Researcher: The target is the ribosomal silencing factor RsfS from a Tissierellia bacterium: MNSNDIARLMMKKLKERQGEDLLAYDISTASLGADVLVIATGRNTRHASALADELAELGRDSGLTLASREGRASGGWILLDFESIIVNVLDPQNRDYYALERLWKEYPLLDESSQY

The starting antibody Fv is: VH: QVQLQQSDAELVKPGASVKISCKASGYTFTNNAYHWVKQKPEQGLEWIGYIKLSKGKIKYNEKFKGKATLTADKSSSTAYMQLNSLTSEDSAVYFCKMGRKQYWGQGTTLTVSS VL: DIVMTQSQKFMSTSLGNRVSVTCKASQNGVFLIAWFQQKPGQSPKTLIYSYNFRASGVPDRFTGSGSGTDFTLTINNVQSEDLAEYFCQQEVYFPLTFGGGTKLEIK

Folding the sequences together gives this model.
Amino acid sequence: MNSNDIARLMMKKLKERQGEDLLAYDISTASLGADVLVIATGRNTRHASALADELAELGRDSGLTLASREGRASGGWILLDFESIIVNVLDPQNRDYYALERLWKEYPLLDESSQY
Amino acid sequence: QVQLQQSDAELVKPGASVKISCKASGYTFTNNAYHWVKQKPEQGLEWIGYIKLSKGKIKYNEKFKGKATLTADKSSSTAYMQLNSLTSEDSAVYFCKMGRKQYWGQGTTLTVSS
Amino acid sequence: DIVMTQSQKFMSTSLGNRVSVTCKASQNGVFLIAWFQQKPGQSPKTLIYSYNFRASGVPDRFTGSGSGTDFTLTINNVQSEDLAEYFCQQEVYFPLTFGGGTKLEIK
């Protein structure tokens, strides 16, 4: 299963767990050495943490290694580094404040023609 | 604890080739990218390129295409950089750097002398 | 290529002071900056990476900040062991590029 397929499973899980504003960018041409960057919003800090926990388990079950789990002291932005996939789960305030999609907008969406 | 151990310093003649190694320990996975960096005292730091162990994906700085060849051995967690057709301009310290947390090797000094 | 400019090649300060090392990108879109500390004869040491995350074991007196084209490494309560050269690196566009370095002297 390649990185794109695993990322699609993550997006499906996020939708099932009521994650919002879901984006997956193909960043294989970027310098980070990752293939996909996922951005999701939880309803609040606790929900964002629960989504991140679900994705950590899914990544492990898919054969990925979780190289690191990072975040802001507030807990409202969680970054999961699976090496080939980078996942960002934010609460709504941090999603709006950091606006990560504006930073990555020059990269194509993983499934540009498909709606999530 | 992640550690990067590079091969020993090299003294070589112009026109020769060298192969510098960078071995990771304290790591159990193969998806990391190994970056190579050149440092000369008066010219600062230059990024040479990277290689990902798992997919063999390689990216070069255009300036170093043809000069540097990156390879890797997944089973030993070792990245290699071969430098060809050496000149005095290639005399520098070469570093490997790995991962998004950016662990640095100790450096390998290359001296190209006639 | 993205040029990363550290306009101050040398900076001098006193123990306990606050110092700011600056780095300017030649274009917008550079939102991932790393900062490295290098002492003479040593390899670089990562201080700050990605979204201004502090590397493990780095004192909290080191802080990365900035946006757009202007980025700053702030060192609060400068200590004698902070005598070093500091480099920024952009991690967004290939080829990856470094600033020219800033040597911090402590008097």
């Amino acid at each position: 299963m390649n990185s794109n397929d695993i990322a699609r499973l993550m997006m499906k899980k996020l939708k099932e767990r009521q994650g919002e504003d879901l984006l997956a960018y193909d960043i294989s041409t970027a310098s980070l050495g990752a293939d996909v960057l996922v951005i999701a919003t939880g309803r609040n800090t606790r929900h964002a943490s629960a989504l991140a926990d679900e994705l950590a388990e899914l990544g492990r079950d898919s054969g990925l290694t979780l190289a690191s789990r990072e975040g802001r002291a507030s807990g409202g932005w969680i970054l999961l580094d699976f090496e080939s996939i980078i996942v960002n789960v934010l609460d709504p305030q941090n999603r709006d404040y950091y606006a990560l999609e504006r930073l990555w907008k020059e990269y194509p969406l993983l499934d540009e023609s498909s709606q999530y | 604890q992640v550690q990067l151990q590079q091969s020993d310093a090299e003294l070589v003649k112009p026109g020769a080739s060298v192969k510098i190694s960078c071995k990771a320990s304290g790591y159990t996975f193969t998806n990391n990218a190994y970056h190579w960096v050149k440092q000369k005292p008066e010219q600062g730091l230059e990024w040479i390129g990277y290689i990902k162990l798992s997919k063999g994906k390689i990216k070069y700085n255009e300036k170093f295409k043809g000069k540097a060849t990156l390879t890797a051995d997944k089973s030993s967690s070792t990245a290699y950089m071969q430098l060809n057709s050496l000149t005095s301009e290639d005399s520098a310290v070469y570093f490997c750097k790995m991962g998004r947390k950016q662990y640095w090797g100790q450096g390998t000094t290359l001296t190209v002398s006639s | 290529d993205i040029v990363m400019t550290q306009s101050q090649k040398f900076m001098s300060t006193s123990l306990g002071n606050r110092v700011s090392v600056t780095c300017k990108a030649s274009q917008n879109g550079v939102f991932l900056i790393a900062w490295f500390q290098q002492k003479p004869g040593q390899s670089p040491k990562t201080l700050i990476y990605s979204y201004n995350f502090r590397a493990s074991g780095v004192p909290d007196r080191f802080t990365g900040s900035g946006s757009g084209t202007d980025f700053t490494l702030t060192i609060n309560n400068v200590q004698s062991e902070d005598l070093a050269e500091y480099f920024c690196q952009q991690e967004v566009y290939f080829p990856l590029t470094f600033g020219g370095g800033t040597k911090l002297e402590i008097k």

Where do they meet?

Modeller: With the heavy chain (HC) and light chain (LC) each numbered sequentially, HC Lys52 and Lys55 pair with target Asp35, HC Arg100 with Asp81, and HC Lys101 with Glu70. The first HC loop meets target Glu83. The LC covers target Ser31 and Leu32, and a hydrophobic patch including Trp77, Leu79, Leu103 and Trp104. All structures and outcomes here are computed predictions, not measurements.

Researcher: What happens with HC Phe29 to Leu and HC Asn31 to Leu?

Modeller: Predicted binding is weaker. Both original residues lie against target Glu83, but the mutant has no reliable pose, so its contacts are unknown. Leucine cannot hydrogen-bond to a carboxylate as asparagine can, though either change could be responsible.

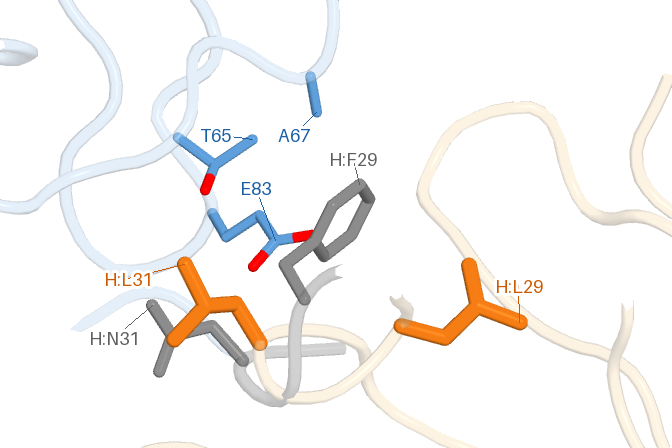
HC Phe29 to Leu and Asn31 to Leu, overlaid on the starting pose near target Glu83, with old side chains gray, new ones orange and target residues blue. Each close-up shows one of several predicted models, with close polar atoms joined by dashes; some don't hold up in repeat predictions, and the text doesn't count them.

Researcher: And HC Gly99 to Ala?

Modeller: The calculation favors it, and it becomes the reference. Glycine has no lasting target contact, while alanine brushes target Ser31, Leu32 and Gly33. Its methyl may fill a small gap or steady the loop. Elsewhere, HC Ser54 gains a hydrogen bond to target Asp35 as HC Lys55 loses its salt bridge there.

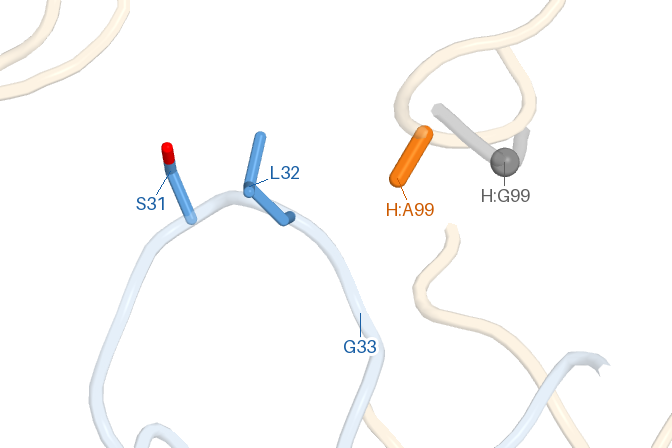
HC Gly99 to Ala beside target Ser31, Leu32 and Gly33.

Researcher: What about HC Lys52 to Arg?

Modeller: Predicted binding is much weaker. The lysine pairs with target Asp35 and hydrogen-bonds to the backbone of Gly33 and Ala34. Arginine keeps the charge, yet the mutant finds no dependable pose, leaving no contacts to explain the drop.

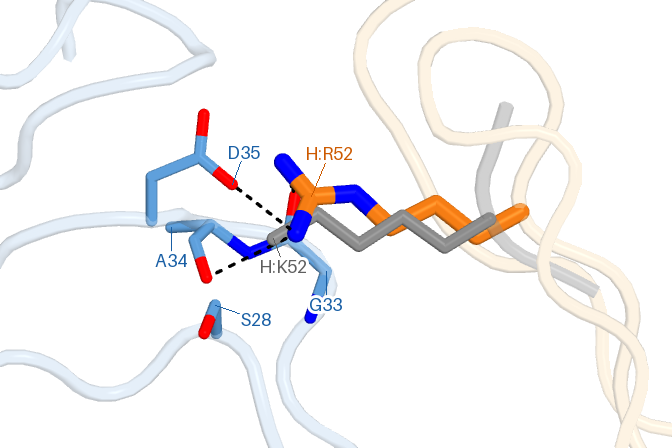
HC Lys52 to Arg with target Ser28, Gly33, Ala34 and Asp35.

Researcher: Suppose we combine HC Lys52 to Tyr, LC Tyr49 to Met and LC Phe53 to Tyr?

Modeller: That is strongly disfavored by the calculation, and the pose is uncertain. Tyrosine cannot replace the lysine's salt bridge to target Asp35, and methionine lacks the hydroxyl that LC Tyr49 offers target Glu70. LC Phe53, which lies against target Trp77 and Leu79, also acquires a polar group. Any of these could contribute.

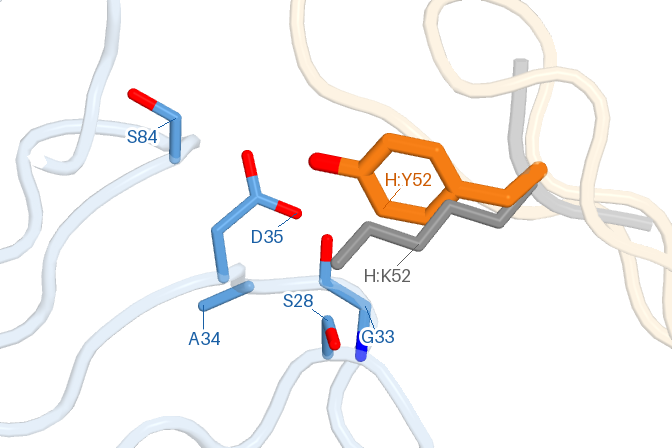
HC Lys52 to Tyr, overlaid on the reference pose near target Gly33, Ala34 and Asp35.

Researcher: How does HC Ala33 to Ile fare?

Modeller: It makes predicted binding far weaker. Alanine only grazes target Gly33, and isoleucine yields no trustworthy pose. A bulky, branched side chain may not fit so close to the target backbone.

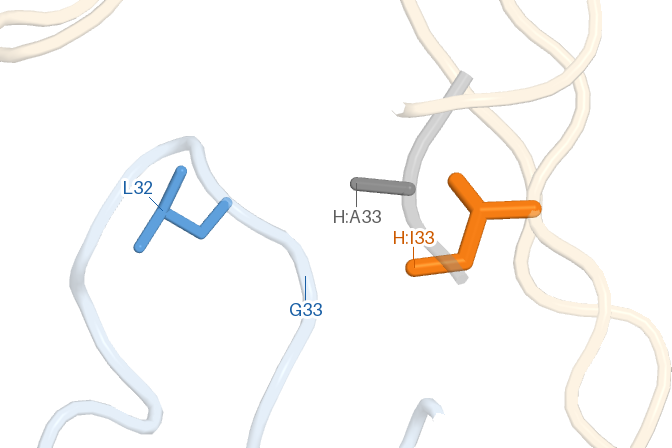
HC Ala33 to Ile beside target Leu32 and Gly33.

Researcher: Take LC Val30 to Glu with LC Tyr51 to Gln.

Modeller: Predicted binding is about the same, so the reference stays. Glutamate keeps valine's contact with target Leu103 and adds a salt bridge to Arg102. Glutamine still meets target Trp77 and Leu100, but gives up tyrosine's packing against Leu79 and Leu103 and its hydrogen bond to Trp104. HC Lys52 also loses its salt bridge, so gains and losses may cancel.

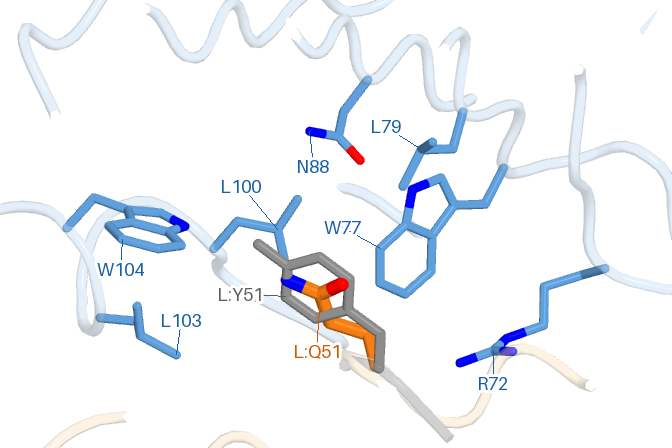
LC Tyr51 to Gln among target Arg72, Trp77, Leu79, Leu100, Leu103 and Trp104.

Researcher: And LC Val30 to Pro with LC Phe31 to Tyr?

Modeller: This pair is favored by the calculation and becomes the reference. Proline extends valine's contact with target Leu103 to Arg102, and tyrosine lightly touches Leu103 where phenylalanine had no steady partner. Proline may also stiffen the loop against this helix, but the two changes share the credit.

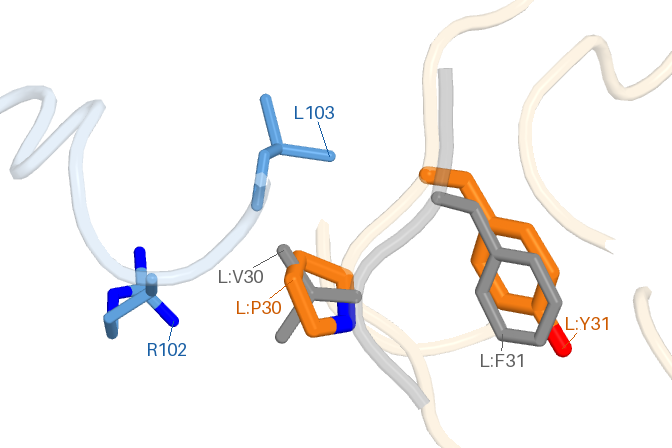
LC Val30 to Pro and Phe31 to Tyr beside target Arg102 and Leu103.

Researcher: What of HC Lys57 to Leu, LC Glu91 to Gln and LC Val92 to Ile?

Modeller: Predicted binding is stronger, and all three are carried forward. Leucine rests on target Thr29, where lysine lay against Ser28. Isoleucine packs against target Trp104, whereas valine only skimmed Leu103. Glutamine keeps the backbone hydrogen bond to target Ser31 while shedding a negative charge. Better nonpolar packing and the neutral side chain could each help.

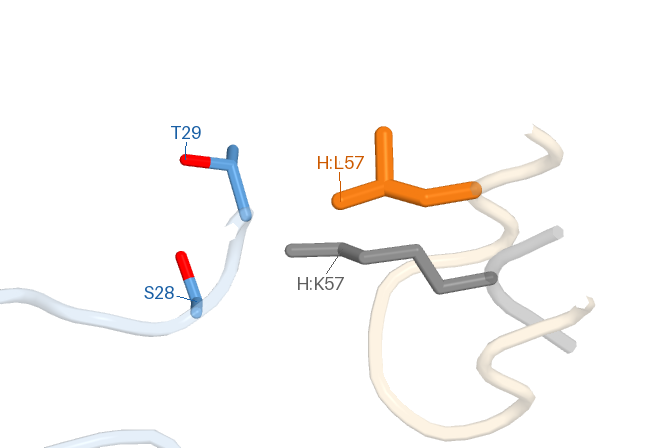
HC Lys57 to Leu near target Ser28 and Thr29.

Researcher: How about HC Lys101 to Leu with LC Asn52 to Ile?

Modeller: The calculation favors this mutant, making it the reference. Leucine gives up lysine's salt bridge to target Glu70 and hydrogen bond to Ser68, and finds no steady partner. Isoleucine settles against target Trp77 and Tyr98, whereas asparagine only grazed Arg72. Neighboring LC Tyr51 loses its hydrogen bonds, while HC Arg100 gains bonds to the target backbone. Covering aromatic surface plausibly outweighs the losses, though neither change is isolated.

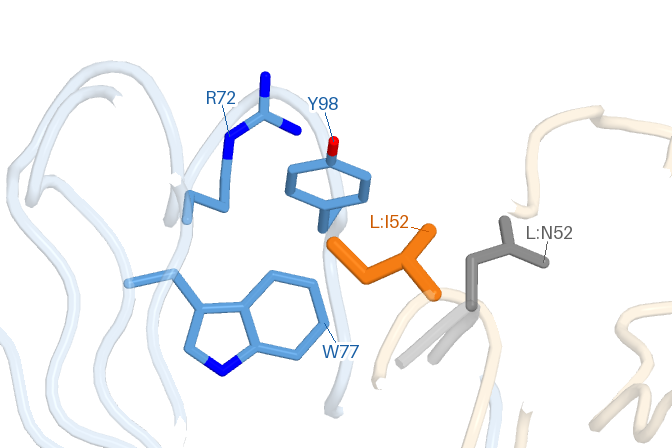
LC Asn52 to Ile with target Arg72, Trp77 and Tyr98.

Researcher: On this reference, what do HC Lys52 to Arg and LC Gln91 to Glu do?

Modeller: They weaken predicted binding. Here arginine keeps lysine's salt bridge to target Asp35 and its bonds to the backbone of Ser28, Gly33 and Ala34. Glutamate retains the backbone bond to target Ser31. The contacts offer no clear cause.

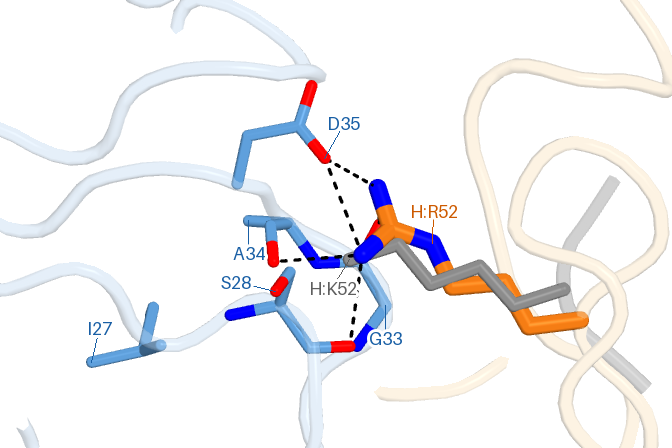
HC Lys52 to Arg near target Ser28, Gly33, Ala34 and Asp35.

Researcher: And HC Asn31 to Lys alone?

Modeller: It is disfavored by the calculation. Asparagine hydrogen-bonds to target Glu83, while lysine merely lies against it, forming no salt bridge despite the opposite charge. The shorter amide may be better placed.

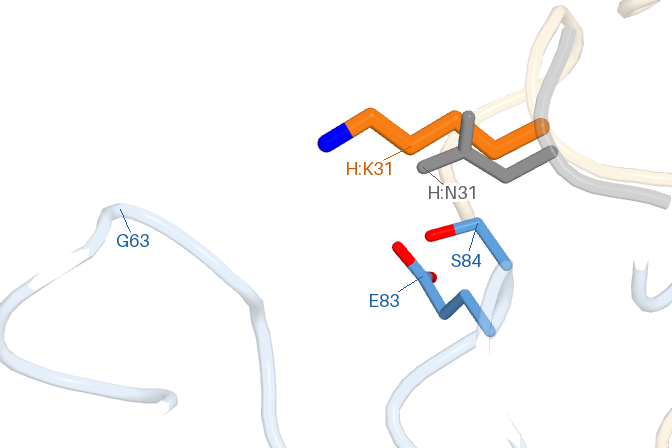
HC Asn31 to Lys near target Glu83 and Ser84.

Researcher: What if HC Asn31 to Lys comes with LC Tyr51 to Phe?

Modeller: Predicted binding is again weaker than the reference. Lysine loses the hydrogen bond and only brushes target Glu83 and Gly33. Phenylalanine meets target Leu103 instead of tyrosine's partners, Trp77 and Tyr98. Since lysine alone is disfavored, the effect of removing the hydroxyl is unclear.

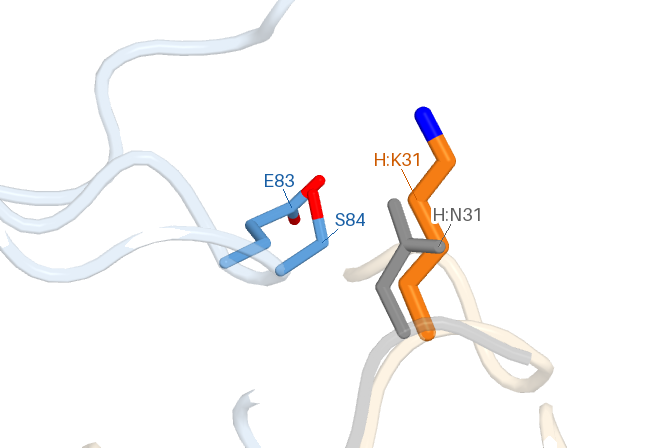
HC Asn31 to Lys beside target Glu83 and Ser84.

Researcher: Consider HC Lys52 to Arg with HC Gln102 to Arg.

Modeller: Predicted binding is essentially unchanged, and neither change is kept. HC Arg52 reproduces lysine's salt bridge and backbone bonds, while HC position 102 has no steady target contact either way. Arginine at 52 thus seems tolerable in this setting, unlike in the earlier reference.

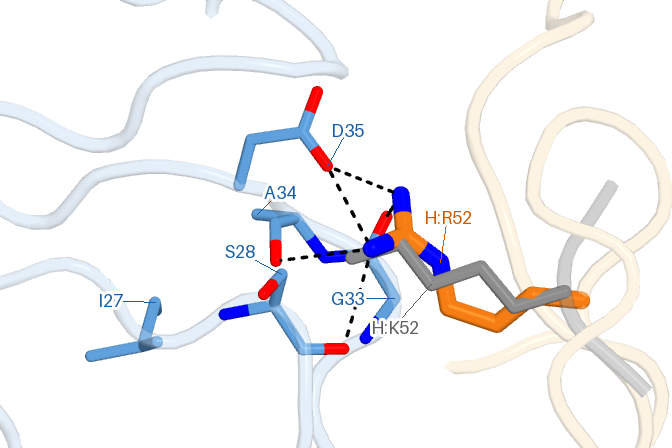
HC Lys52 to Arg among target Ser28, Gly33, Ala34 and Asp35.

Researcher: What does LC Gln91 to Glu do by itself?

Modeller: The calculation disfavors it. Both residues make the backbone hydrogen bond to target Ser31, so the contacts do not explain the difference. A negative charge may be costly to bury here, near an acidic target surface. This suggests glutamine contributed to the earlier three-change gain, and that glutamate could account for the loss when paired with HC Arg52.

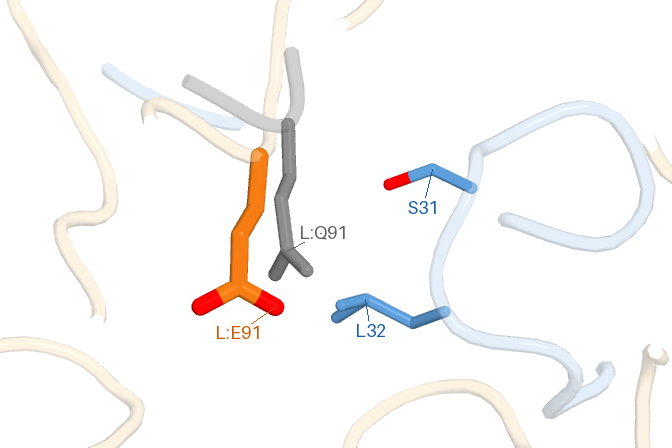
LC Gln91 to Glu beside target Ser31 and Leu32.

Researcher: And LC Tyr31 to Gly, LC Tyr51 to Ile and LC Gln91 to Phe together?

Modeller: Predicted binding comes out weaker. Glycine still grazes target Leu103, but neighboring LC Pro30 loses Arg102 and Leu103, perhaps because the loop loosens. Isoleucine keeps target Tyr98 but loses Trp77. Phenylalanine retains the bond to target Ser31 and adds contact with Leu32, as LC Leu32 loses that same partner. No single change can be blamed.

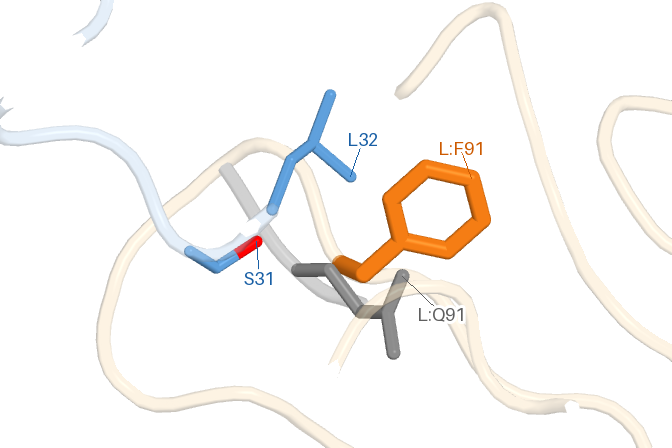
LC Gln91 to Phe beside target Ser31 and Leu32.

Researcher: What about HC Asn31 to Lys, HC Lys52 to Arg and HC Gln102 to Arg?

Modeller: The calculation finds little difference from the reference. HC Lys31 again lacks the hydrogen bond to target Glu83, HC Arg52 preserves the bonds around Asp35, and HC Arg102 has no steady partner. Added positive charge might offset the lost bond, but the contacts do not show why lysine is tolerated here.

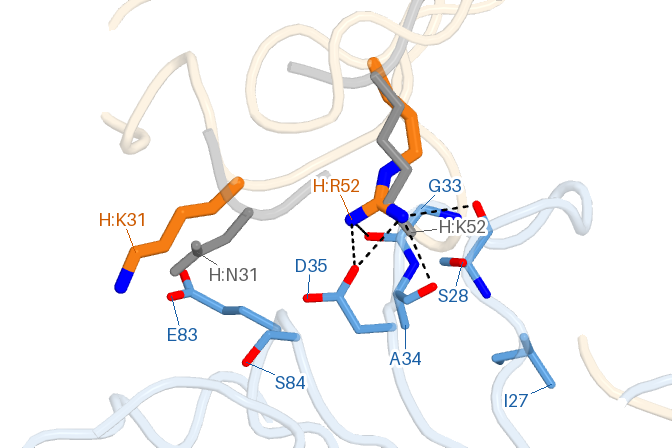
HC Lys52 to Arg and Asn31 to Lys near target Gly33, Asp35 and Glu83.

Researcher: How do HC Tyr27 to Leu and HC Asn32 to Glu fare?

Modeller: They give weaker predicted binding. Tyrosine's packing against target Glu83 disappears, as does asparagine's light contact with Leu32 and Gly33. HC Arg100 gains a salt bridge to target Glu83 but loses Ile86 and its bond to the Leu32 backbone. Losing the ring and adding a negative charge near target acids are both plausible costs.

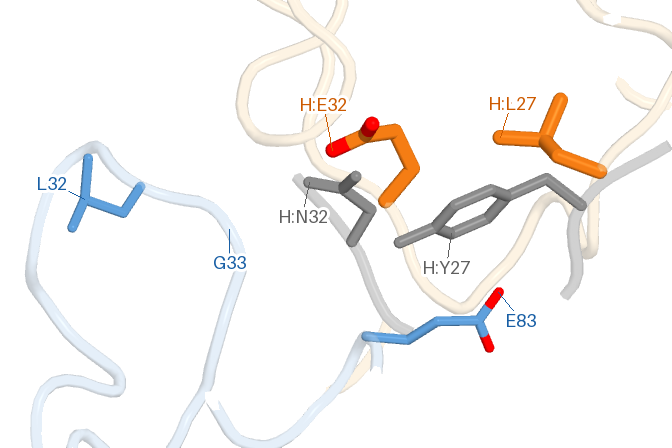
HC Tyr27 to Leu and Asn32 to Glu near target Leu32, Gly33 and Glu83.

Researcher: Which design is best overall?

Modeller: The reference carrying HC Leu57, Ala99 and Leu101 with LC Pro30, Tyr31, Ile52, Gln91 and Ile92. Its predicted binding is much stronger than the start's, and its interface is confidently modelled.

Its sequence is: VH: QVQLQQSDAELVKPGASVKISCKASGYTFTNNAYHWVKQKPEQGLEWIGYIKLSKGLIKYNEKFKGKATLTADKSSSTAYMQLNSLTSEDSAVYFCKMARLQYWGQGTTLTVSS VL: DIVMTQSQKFMSTSLGNRVSVTCKASQNGPYLIAWFQQKPGQSPKTLIYSYIFRASGVPDRFTGSGSGTDFTLTINNVQSEDLAEYFCQQQIYFPLTFGGGTKLEIK

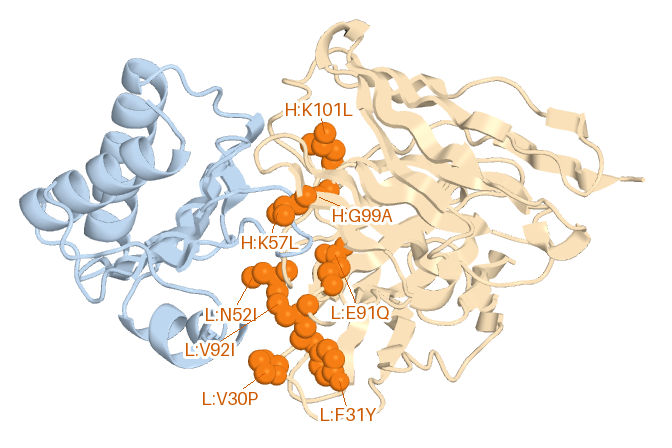
The final complex, with the target pale blue, the binder pale orange and side chains that differ from the start as orange spheres.

Researcher: So what does this target want from a binder?

Modeller: The predictions favor positive and polar side chains at its acidic residues: HC Lys52 and Ser54 at target Asp35, HC Arg100 at Asp81, and HC Tyr27, Thr28 and Asn31 around Glu83. The salt bridge to target Glu70 appears dispensable. Along target Ser31 to Gly33, they favor small alanines at HC 33 and 99 and neutral glutamine at LC 91.

On the hydrophobic side, they favor nonpolar or aromatic cover: LC Tyr51, Ile52 and Phe53 around target Trp77, and LC Pro30, Leu32 and Ile92 along Leu103 and Trp104. Several of these arrive in combinations, so their individual worth is uncertain.

The predictions argue against bulk at HC 33, glutamate at LC 91 and, less directly, removing the charge at HC 52 or adding an acid at HC 32. Arginine at HC 52 and lysine at HC 31 are at best neutral, depending on the surrounding sequence.